User: I'm looking at an antibody Fv, a VH and a VL domain, designed against a DUF2251 domain-containing protein from Pseudomonadota. The sequences are below, numbered sequentially along each chain.
Target: MNEIFESAVRSAGDLAGVFEYDGETGYFYLYEVDADSGDKIADVIWIFSGQPDFSQSDVSVRWDSSQRTVGLLIGTVLWAAFDPGSKQKFGGDYRSDGAPNIPNEVICQFTHRQ
Starting design, VH then VL: VH: QVQLQQSGAELMNPGASVKISCKSTGYSNEFYTIEWVKQRPGHGLEWMGEIRLLNFKTNHNEKFKGKAIFTADASSNTAYMELSSLTSEDSAVYYCARTKLPFSARLAYWGQGTLVTVSA VL: DVLMTQTPLSLPVSLGDQASISCRSSQTLLSSNGNNFLEWYLQKPGQSPKLLIYKASNRASGVPDRVSGSGSGTDFTLKISRVEAEDLGVYYCFQGLKVPRTFGGGTKLEIK

Predicted complex (target, then binder):
């Protein structure tokens, strides 16, 4: 039960944010849902290695209300995000005693839900 | 901890159809794909096609279009392959295999194989 | 279709020898994201194939350090530094990048 998996497919059904911890390393990646190519991972952000201080229930993946940016939240904190339209990515490098390196304008996208 | 359990061996008459099941247990997610592989006696491995569990989209090796149909039942985590118009060329062991999504091998987990024998 | 050519077809060895198996693809397996979609499998008699190597060089869980993969693009190699009895069987390379996915023809590693 070491593994953690969370995902969110955007409403168009074409892209997903996916967080996977395999018991050793946690990655957040941008996944192309309908690609026929074996390489369905459009981008990746390293989150951490080793044992987490959080559990499955602390992790969420969601798209912002405009369906443009997908984020990984641990607790209530945005730790990583992809903006597929601009090909930008943000965050990663999770530390229990640290803070994410994410611009405030990106964070605000996820605080104005609905 | 992922396991793929296939249905048992089949002895078939020419011209018949057979449906092989592949039940996945253990760690699961909506993004995995079931791959189907043929191995004739004394021969190598041949990729037949695949089905995506998220949306049931399929891809075929062109050689097996019209021969094989791939379906799945998400509620039971079971994929199926139906072979039609059986001939002796269809006598083989058939494997299902599955990814460990998403940064992993395509054929990370394998079923035990299902022997299909078509009487000559 | 991507043609996967393995050499040799048969590789007789003594226990303790080094073994080297080549796989060449007719098209590049290096994706636009920098990953080589080349996998290696071992099939022992009467068993299902088992994953050894993915993304050209990553060992699957439980695969000993004496088994290694290398290469990029169209040329790939599997090496076994000291062959043990458990290494005997048929080795297959596989590409999962392009549809149809394709296997190499196999290399039988056997005692001479």
């Amino acid at each position: 039960m070491n593994e953690i998996f969370e995902s969110a497919v955007r409403s168009a059904g074409d892209l997903a944010g996916v967080f996977e911890y395999d018991g050793e390393t946690g990655y957040f990646y941008l996944y192309e849902v309908d690609a026929d190519s074996g390489d369905k991972i459009a981008d990746v952000i390293w989150i951490f290695s080793g044992q987490p201080d959080f559990s499955q229930s602390d992790v969420s993946v969601r798209w912002d209300s405009s369906q443009r940016t997908v984020g990984l939240l641990i607790g209530t904190v945005l730790w990583a995000a992809f903006d597929p339209g601009s090909k930008q990515k943000f965050g990663g490098d999770y530390r229990s005693d640290g803070a994410p390196n994410i611009p405030n304008e990106v964070i605000c996208q996820f605080t104005h839900r609905q | 901890q992922v396991q793929l359990q296939q249905s048992g061996a089949e002895l078939m008459n020419p011209g018949a159809s057979v449906k092989i099941s592949c039940k996945s247990t253990g760690y699961s997610n909506e993004f995995y794909t079931i791959e189907w592989v043929k191995q004739r006696p004394g021969h190598g491995l041949e990729w037949m096609g695949e089905i995506r569990l998220l949306n049931f989209k399929t891809n075929h090796n062109e050689k097996f279009k019209g021969k094989a149909i791939f379906t799945a039942d998400a509620s039971s985590n079971t994929a199926y392959m139906e072979l039609s118009s059986l001939t002796s060329e269809d006598s083989a062991v058939y494997y299902c295999a599955r990814t460990k999504l998403p940064f992993s091998a395509r054929l990370a987990y394998w079923g035990q194989g299902t022997l299909v024998t078509v009487s000559a | 279709d991507v043609l996967m050519t393995q050499t040799p077809l048969s590789l007789p060895v003594s226990l303790g020898d080094q073994a080297s198996i080549s796989c060449r693809s007719s098209q590049t397996l290096l994706s636009s994201n920098g990953n080589n979609f080349l996998e290696w499998y071992l099939q022992k008699p009467g068993q299902s194939p088992k994953l050894l190597i993915y993304k050209a060089s990553n060992r699957a869980s439980g695969v000993p350090d004496r088994v290694s993969g290398s290469g990029s693009g169209t040329d790939f190699t599997l090496k076994i530094s000291r062959v043990e009895a458990e290494d005997l069987g048929v080795y297959y390379c596989f590409q999962g990048l392009k549809v149809p996915r394709t296997f190499g023809g196999g290399t039988k590693l056997e005692i001479k």
How does this design sit on the target?

Model: Mostly on strands and an acidic loop. VH Phe31 lies in a greasy patch made by target Phe5, Ser7, Val9, Ala16, Val18 and Tyr31. VH Arg52, Asn55, Lys57 and Asn59 face the loop around target Asp34 and Asp36, while VH Lys100 forms a salt bridge with target Glu3. On the VL side, Ser31, Asn33 and Phe37 cover target Gly38 and Asp39, and Val99 and Arg101 meet Asp36. Every structure and every outcome here is computed by a model, not measured, so whether any version really binds is unknown. Each round tries a mutation on the reference, the best design so far, and the reference changes only if the prediction improves.

User: Start with VL p.Arg101Asp. What does that arginine do, and what happens when its charge is reversed?

Model: VL Arg101, in CDR-L3, hydrogen-bonds through its side chain to the backbone of target Asp36. The swap is predicted to be tolerated, with no real change, so the reference stays as it is. VL Asp101 has no steady contact, and the pose shifts: VH Arg52 and Asn59 lose their bonds to Asp36, while VH Leu101 and Phe103 gain packing elsewhere. Those gains may offset the losses, which would explain why an acid beside an acidic loop costs so little.

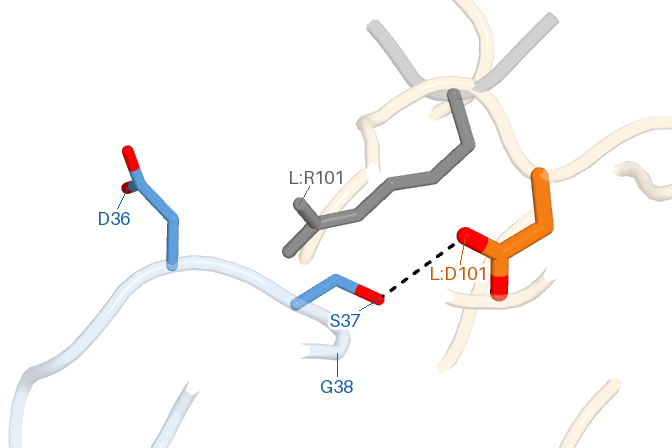
Close-up of VL p.Arg101Asp, old side chain gray and new one orange, with target Asp36, Ser37 and Gly38 in blue. In every panel, a dashed line is a polar contact in that particular model; the discussion ignores those that don't recur across predictions.

User: Next is VH p.Leu101Ile, in CDR-H3. Does moving the branch matter?

Model: In the reference, VH Leu101 only comes near target Glu20 without settling on it. The calculation sees the two versions as equivalent, and the reference is kept. VH Ile101 does pack on target Phe5, Glu20 and Tyr29, but leucine and isoleucine are alike in size and greasiness, so a small effect is unsurprising.

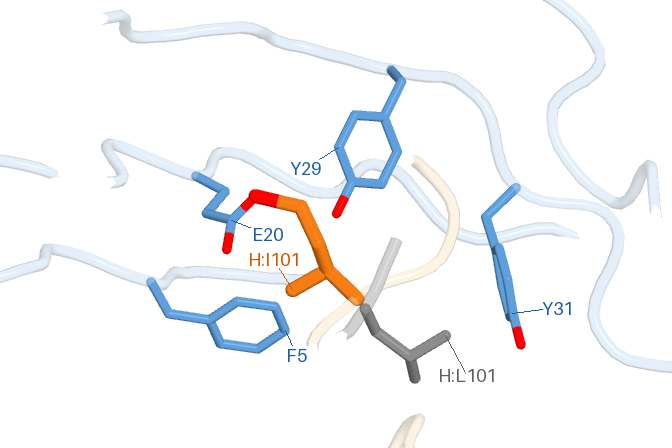
Close-up of VH p.Leu101Ile with target Phe5, Glu20, Tyr29 and Tyr31.

User: Now a pair: VH p.Lys57Tyr with VL p.Arg101Asn. Both remove a positive charge near the acidic loop.

Model: VH Lys57, in CDR-H2, bonds to the backbone of target Asp34 and makes a salt bridge with Asp36; VL Arg101 holds the backbone of Asp36. Together the mutations are disfavored by the calculation, and neither is carried forward. VH Tyr57 only grazes Asp34, VL Asn101 finds no steady partner, and VH Arg52 loses its salt bridge with Asp36. The likely reason is lost positive charge opposite acids, though the pair doesn't show which mutation matters more.

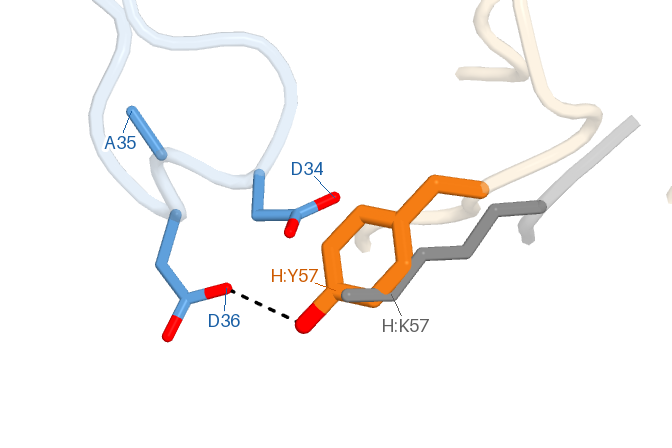
Close-up of VH p.Lys57Tyr with target Asp34, Ala35 and Asp36.

User: VH p.Arg106Pro, late in CDR-H3, swaps a long charged side chain for a compact, rigid one. What was the arginine doing?

Model: Very little: it hovers near target Ser37 and Gly38 without a firm contact. The mutation is predicted to be advantageous, and VH Pro106 joins the reference. The proline itself has no steady contact, but the backbone of VL Gly96 now pairs with that of target Gly38. Proline's rigidity may help the loop hold its shape, but the contacts don't establish that.

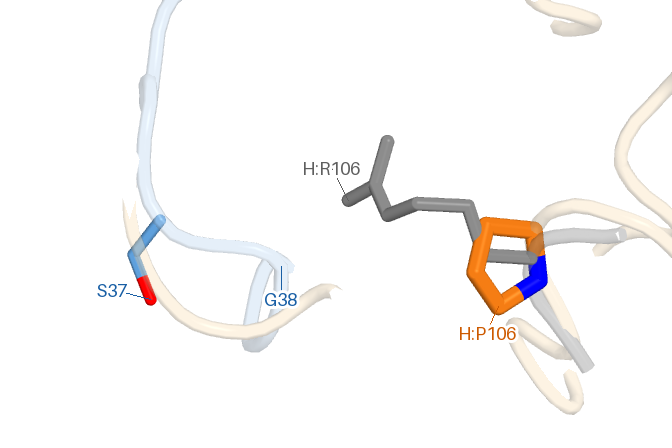
Close-up of VH p.Arg106Pro with target Ser37 and Gly38.

User: With Pro106 in place, try VH p.Arg52Lys. The charge stays, the shape changes.

Model: VH Arg52, in CDR-H2, bonds through its side chain to the backbones of target Val33 and Ala35, with the like charge of target Lys40 nearby. Lysine scores as neutral, so arginine remains in the reference. VH Lys52 keeps both backbone bonds and the same awkward neighbor; the one listed loss is VH Lys57's bond to the backbone of Asp34. Equal charge and similar length probably explain the tie.

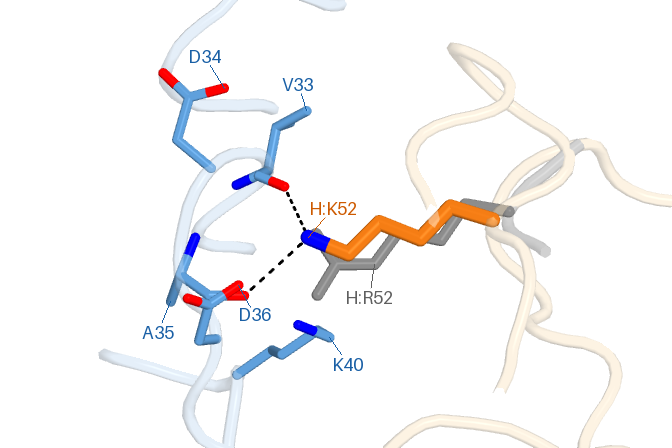
Close-up of VH p.Arg52Lys with target Val33, Asp34, Ala35, Asp36 and Lys40.

User: On the light chain, VL p.Asn33Arg puts a long, positive side chain in CDR-L1. What does it replace?

Model: VL Asn33 packs on target Asp39 and bonds to the backbone of Ile41. The change is favored by the calculation, and VL Arg33 enters the reference. It is modelled in salt bridges with target Glu32 and Asp39, bonds to the backbone of Asp39, and packs on Asp39 and Ala42. A positive side chain reaching two acids is a plausible source of the predicted gain.

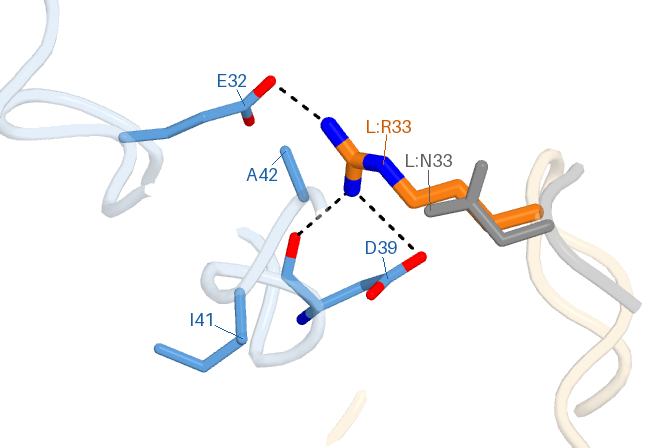
Close-up of VL p.Asn33Arg, the old binder laid onto the new pose, with target Glu32, Asp39, Ile41 and Ala42.

User: Same loop, VL p.Phe37Ser. That trades an aromatic ring for a small polar group.

Model: VL Phe37 packs on target Gly38 and Asp39. Losing it is predicted to be damaging, and the reference keeps phenylalanine. VL Ser37 has no steady contact, and the pose shifts. VH Arg52, Asn55 and Lys57 pick up new contacts, but VH Tyr27 leaves target Glu3, VH Asn59 leaves Asp36 and VH Leu101 leaves Tyr29. Serine is probably too small to replace the ring's packing.

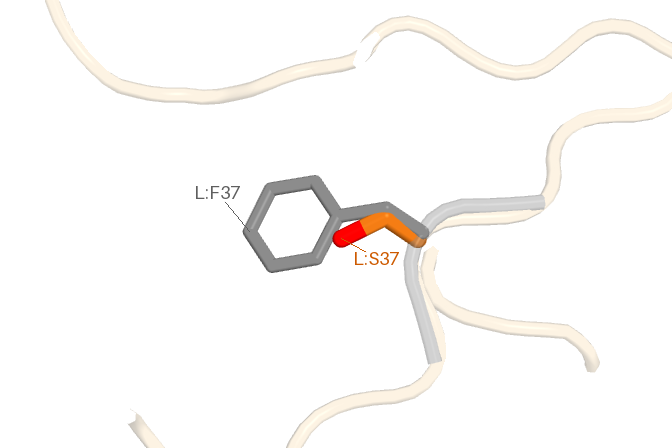
Close-up of VL p.Phe37Ser, the old binder laid onto the new pose, with no target residue near enough to be drawn.

User: Another pair, both in VH: p.Glu30Asp and p.Leu54Tyr.

Model: VH Glu30, in CDR-H1, lies near target Phe5 and Ser7 without gripping either; VH Leu54, in CDR-H2, packs on target Val33. The pair comes out worse than the reference and is dropped. VH Tyr54 actually gains contacts, packing on target Tyr31 and Val33 and bonding to the backbone of Val33, while VH Asp30 has none that hold. Nearby, VH Arg52 loses its bond to the backbone of Val33, and VH Lys57 trades Asp36 for Asp34. The bulkier tyrosine may disturb these neighbors, but the two mutations can't be separated.

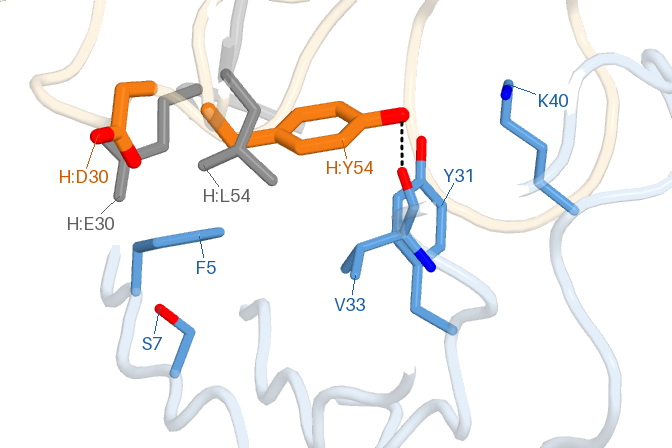
Close-up of VH p.Glu30Asp and p.Leu54Tyr with target Phe5, Ser7, Tyr31, Val33 and Lys40.

User: VL p.Val99Thr is nearly the same size but polar. Could it suit the acidic loop?

Model: VL Val99, in CDR-L3, packs on target Asp36. Threonine is disfavored by the calculation, so valine stays. VL Thr99 does gain a side-chain bond to the backbone of Asp36, yet VL Arg101 loses its own bond there, VH Asn59 lets go of Asp36, and VL Phe37 no longer packs on Gly38. One new polar contact seems not to repay those losses.

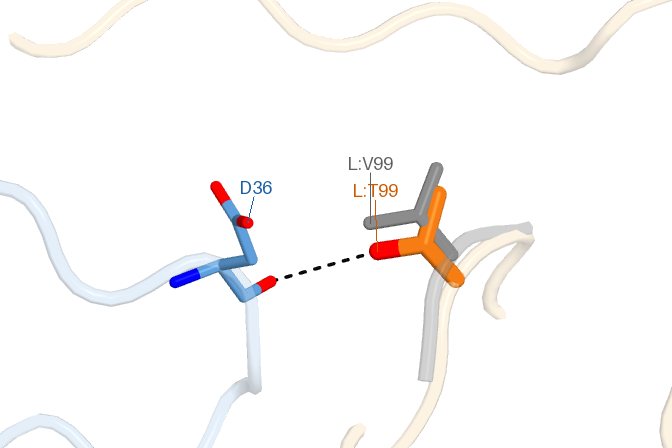
Close-up of VL p.Val99Thr with target Asp36.

User: Two CDR-H3 and CDR-L3 changes together: VH p.Leu101Val and VL p.Arg101Gln.

Model: In the current reference, VH Leu101 packs on target Tyr29, Tyr31 and Ile41. VL Arg101 bonds to the backbone of Asp36, with target Lys40's like charge close by. The combination is predicted to be damaging, and the reference is unchanged. VH Val101 packs on target Glu20 instead, and VL Gln101 has no steady contact; VH Asn59 and VL Val99 also lose Asp36. Less greasy surface and one less positive charge could both contribute, and the pair doesn't apportion the blame.

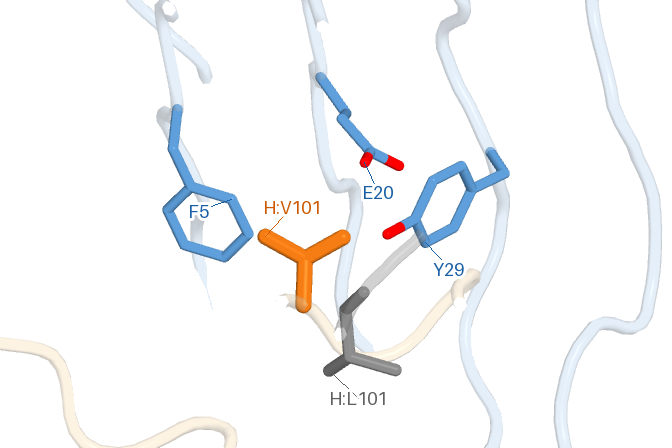
Close-up of VH p.Leu101Val, the old binder laid onto the new pose, with target Phe5, Glu20 and Tyr29.

User: Back to the ring in CDR-L1, with VL p.Phe37Asn. Asparagine is larger than serine and can hydrogen-bond.

Model: The ring still packs on target Gly38 and Asp39 in the reference. Asparagine fares worse in the prediction, and phenylalanine is retained. VL Asn37 bonds to and packs on Asp39, and VL Asn35 bonds there too, but VL Arg33 loses its salt bridge with that same aspartate. With serine also disfavored, the aromatic surface looks hard to replace with a small polar group.

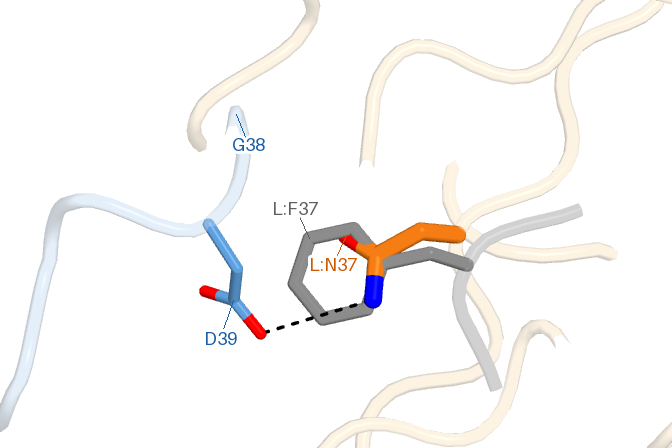
Close-up of VL p.Phe37Asn with target Gly38 and Asp39.

User: If positive charge suits the acidic loop, what about VH p.Asn59Arg?

Model: VH Asn59, in CDR-H2, hydrogen-bonds to target Asp36. Here the added charge is predicted to be damaging, and asparagine stays. VH Arg59 does form a salt bridge with Asp36 and bonds to the backbone of Asp34. But VH Lys57 loses its contacts with those two residues, and VH Arg52 gives up the backbone of Ala35. The likely reason is crowding: a third positive side chain competes for acids already in use.

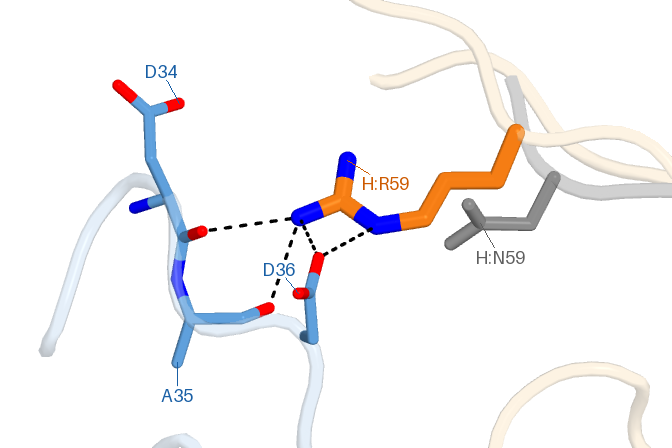
Close-up of VH p.Asn59Arg with target Asp34, Ala35 and Asp36.

User: VH p.Leu101Ser with VL p.Arg101Gln, then. This time the CDR-H3 residue becomes small and polar.

Model: The old contacts are as before: VH Leu101 on target Tyr29, Tyr31 and Ile41, VL Arg101 on the backbone of Asp36. The pair ranks below the reference and is set aside. VH Ser101 hydrogen-bonds to target Glu20, but VL Gln101 again lacks a steady partner, VH Asn59 loses Asp36, and the backbone pairing of VL Gly96 with Gly38 disappears. Weaker hold on the acidic loop may be the cause, though the round can't assign it to either mutation.

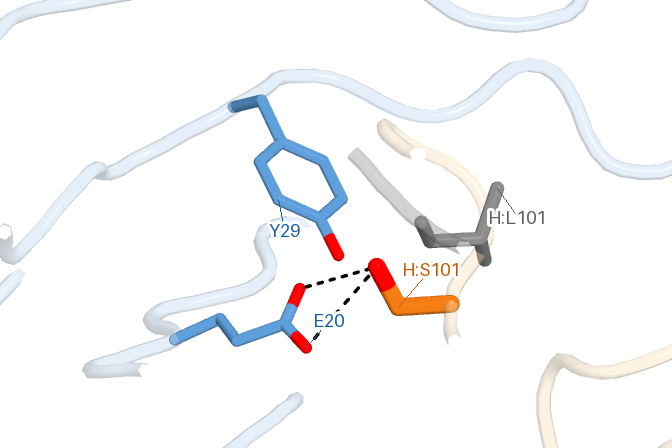
Close-up of VH p.Leu101Ser, the old binder laid onto the new pose, with target Glu20 and Tyr29.

User: Keep VL Arg101 and pair VH p.Leu101Ser with VH p.Phe103Ala instead. That strips two large greasy side chains from CDR-H3.

Model: VH Leu101 packs on target Tyr29, Tyr31 and Ile41, and VH Phe103 on target Tyr27. Despite that, the pair is predicted to be advantageous, and both mutations join the reference. VH Ser101 bonds to target Glu20, VH Ala103 packs on Tyr29, and VH Pro102 now packs on Phe5 and Tyr31. Smaller neighbors may give the proline room to settle, but the credit belongs to the pair, since neither mutation is tested alone.

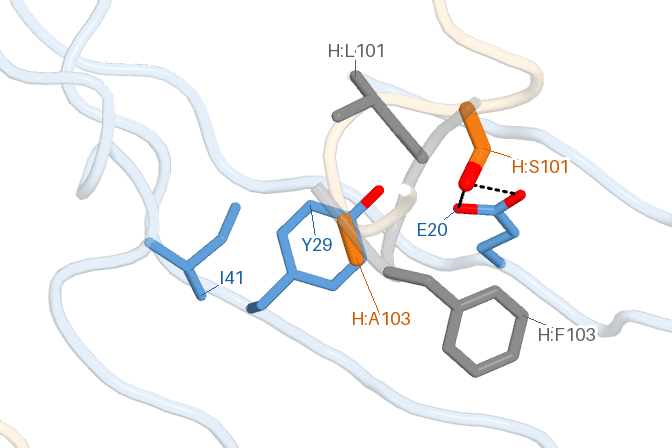
Close-up of VH p.Leu101Ser and p.Phe103Ala, the old binder laid onto the new pose, with target Glu20, Tyr29 and Ile41.

User: Does VH p.Ala103Val, adding back a little bulk, do anything useful?

Model: VH Ala103 packs on target Tyr29. Valine is disfavored by the calculation, so alanine holds its place. VH Val103 touches both Tyr29 and Ile41, but VH Pro102 loses its packing on Tyr29. The extra bulk probably pushes into space the proline was using.

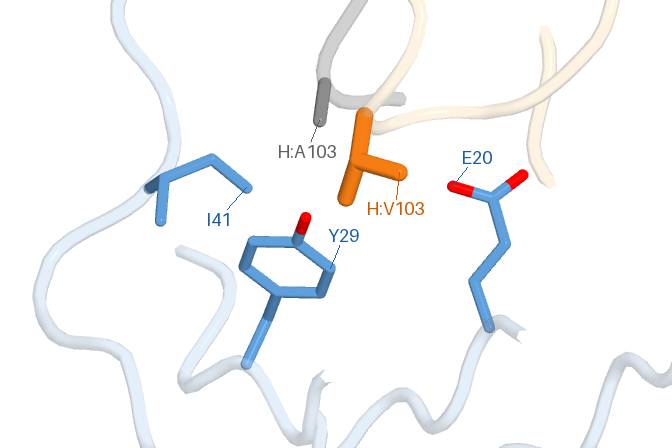
Close-up of VH p.Ala103Val with target Glu20, Tyr29 and Ile41.

User: VL p.Gly96Asn, in CDR-L3, adds a side chain where there was none.

Model: VL Gly96 works through its backbone, which pairs with that of target Gly38. Asparagine is predicted to be tolerated without gain, and glycine stays in the reference. The backbone pairing survives; next door, the backbone of VL Leu97 swaps its bond with Gly38 for one to Ser37. A contact made by backbone depends less on the side chain, which fits the neutral result.

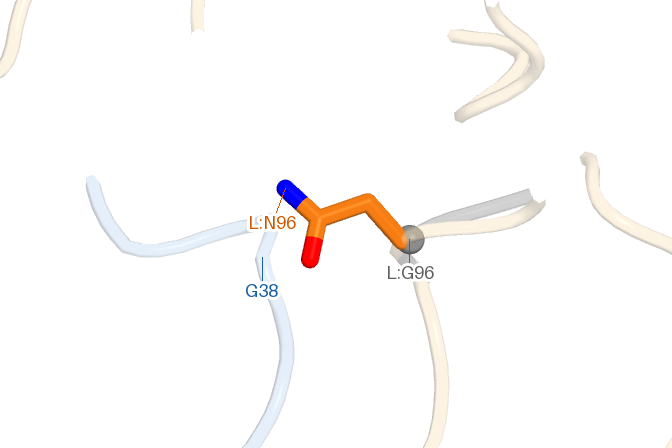
Close-up of VL p.Gly96Asn with target Gly38.

User: And VL p.Val99Met? It stays greasy but gets longer.

Model: VL Val99 packs on target Asp36 in the reference. Methionine is predicted to be damaging, and valine is kept. VL Met99 barely reaches Asp36, while VH Asn59 loses its bond to that residue, VH Arg52 its bond to the backbone of Val33, and VL Gly96 its pairing with Gly38. Threonine failed on polarity at similar size and methionine on length, so a compact greasy side chain seems to fit best.

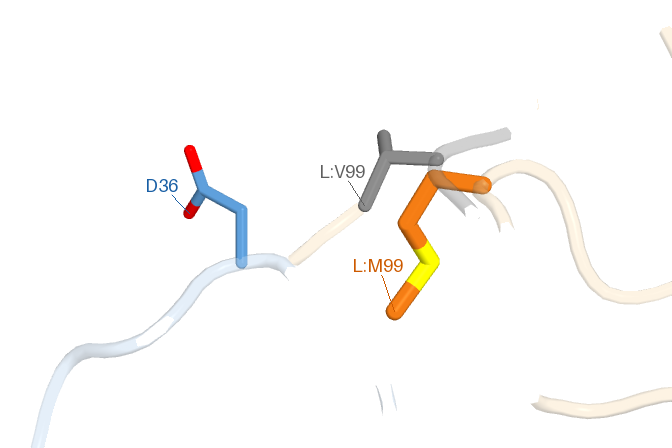
Close-up of VL p.Val99Met with target Asp36.

User: Where does that leave the reference?

Model: The best design carries VH p.Arg106Pro, VL p.Asn33Arg, VH p.Leu101Ser and VH p.Phe103Ala, and its predicted gain over the start is large.
Final design, VH then VL: VH: QVQLQQSGAELMNPGASVKISCKSTGYSNEFYTIEWVKQRPGHGLEWMGEIRLLNFKTNHNEKFKGKAIFTADASSNTAYMELSSLTSEDSAVYYCARTKSPASAPLAYWGQGTLVTVSA VL: DVLMTQTPLSLPVSLGDQASISCRSSQTLLSSRGNNFLEWYLQKPGQSPKLLIYKASNRASGVPDRVSGSGSGTDFTLKISRVEAEDLGVYYCFQGLKVPRTFGGGTKLEIK
In its final model, VL Arg33 bonds to the backbone of target Ile41 and packs on Ile41 and Ala42; the salt bridges seen when it was introduced are no longer listed, so their share in the gain is uncertain.

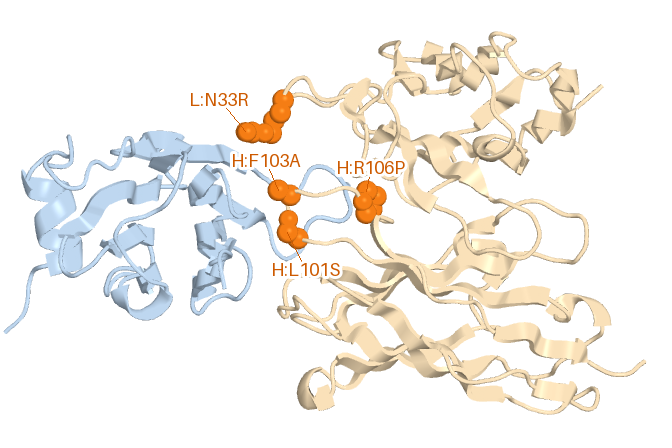
The whole final complex, target pale blue and binder pale orange, with the side chains that differ from the start as orange spheres.

User: So what does this target want from a binder?

Model: The predictions favor an aromatic ring at VL 37, over target Gly38 and Asp39, where serine and asparagine both do worse. They favor a compact greasy residue at VL 99, against Asp36, over threonine or methionine. At VL 33, a long positive side chain beats asparagine beside target Asp39 and Ile41.

Around target Asp34 and Asp36, the aim is measured positive charge. VH 52 accepts arginine or lysine, but VH 59 prefers asparagine to another arginine. Losing VH Lys57 looks risky, though it was only tested alongside a second mutation. VL Arg101 is less clear: aspartate was neutral in the starting design, while asparagine and glutamine appeared only in losing pairs.

In CDR-H3, serine at VH 101 and alanine at VH 103 are favored as a pair, leaving VH Pro102 to pack on target Phe5, Tyr29 and Tyr31; valine at 103 is already too much. Proline is preferred at VH 106, for reasons the contacts leave open. VH Phe31 fills the greasy patch throughout but was never varied, so its importance is only inferred. What to avoid is bulk beside VH Pro102, small polar groups in place of the VL 37 ring, and new contacts that cost the neighbors theirs.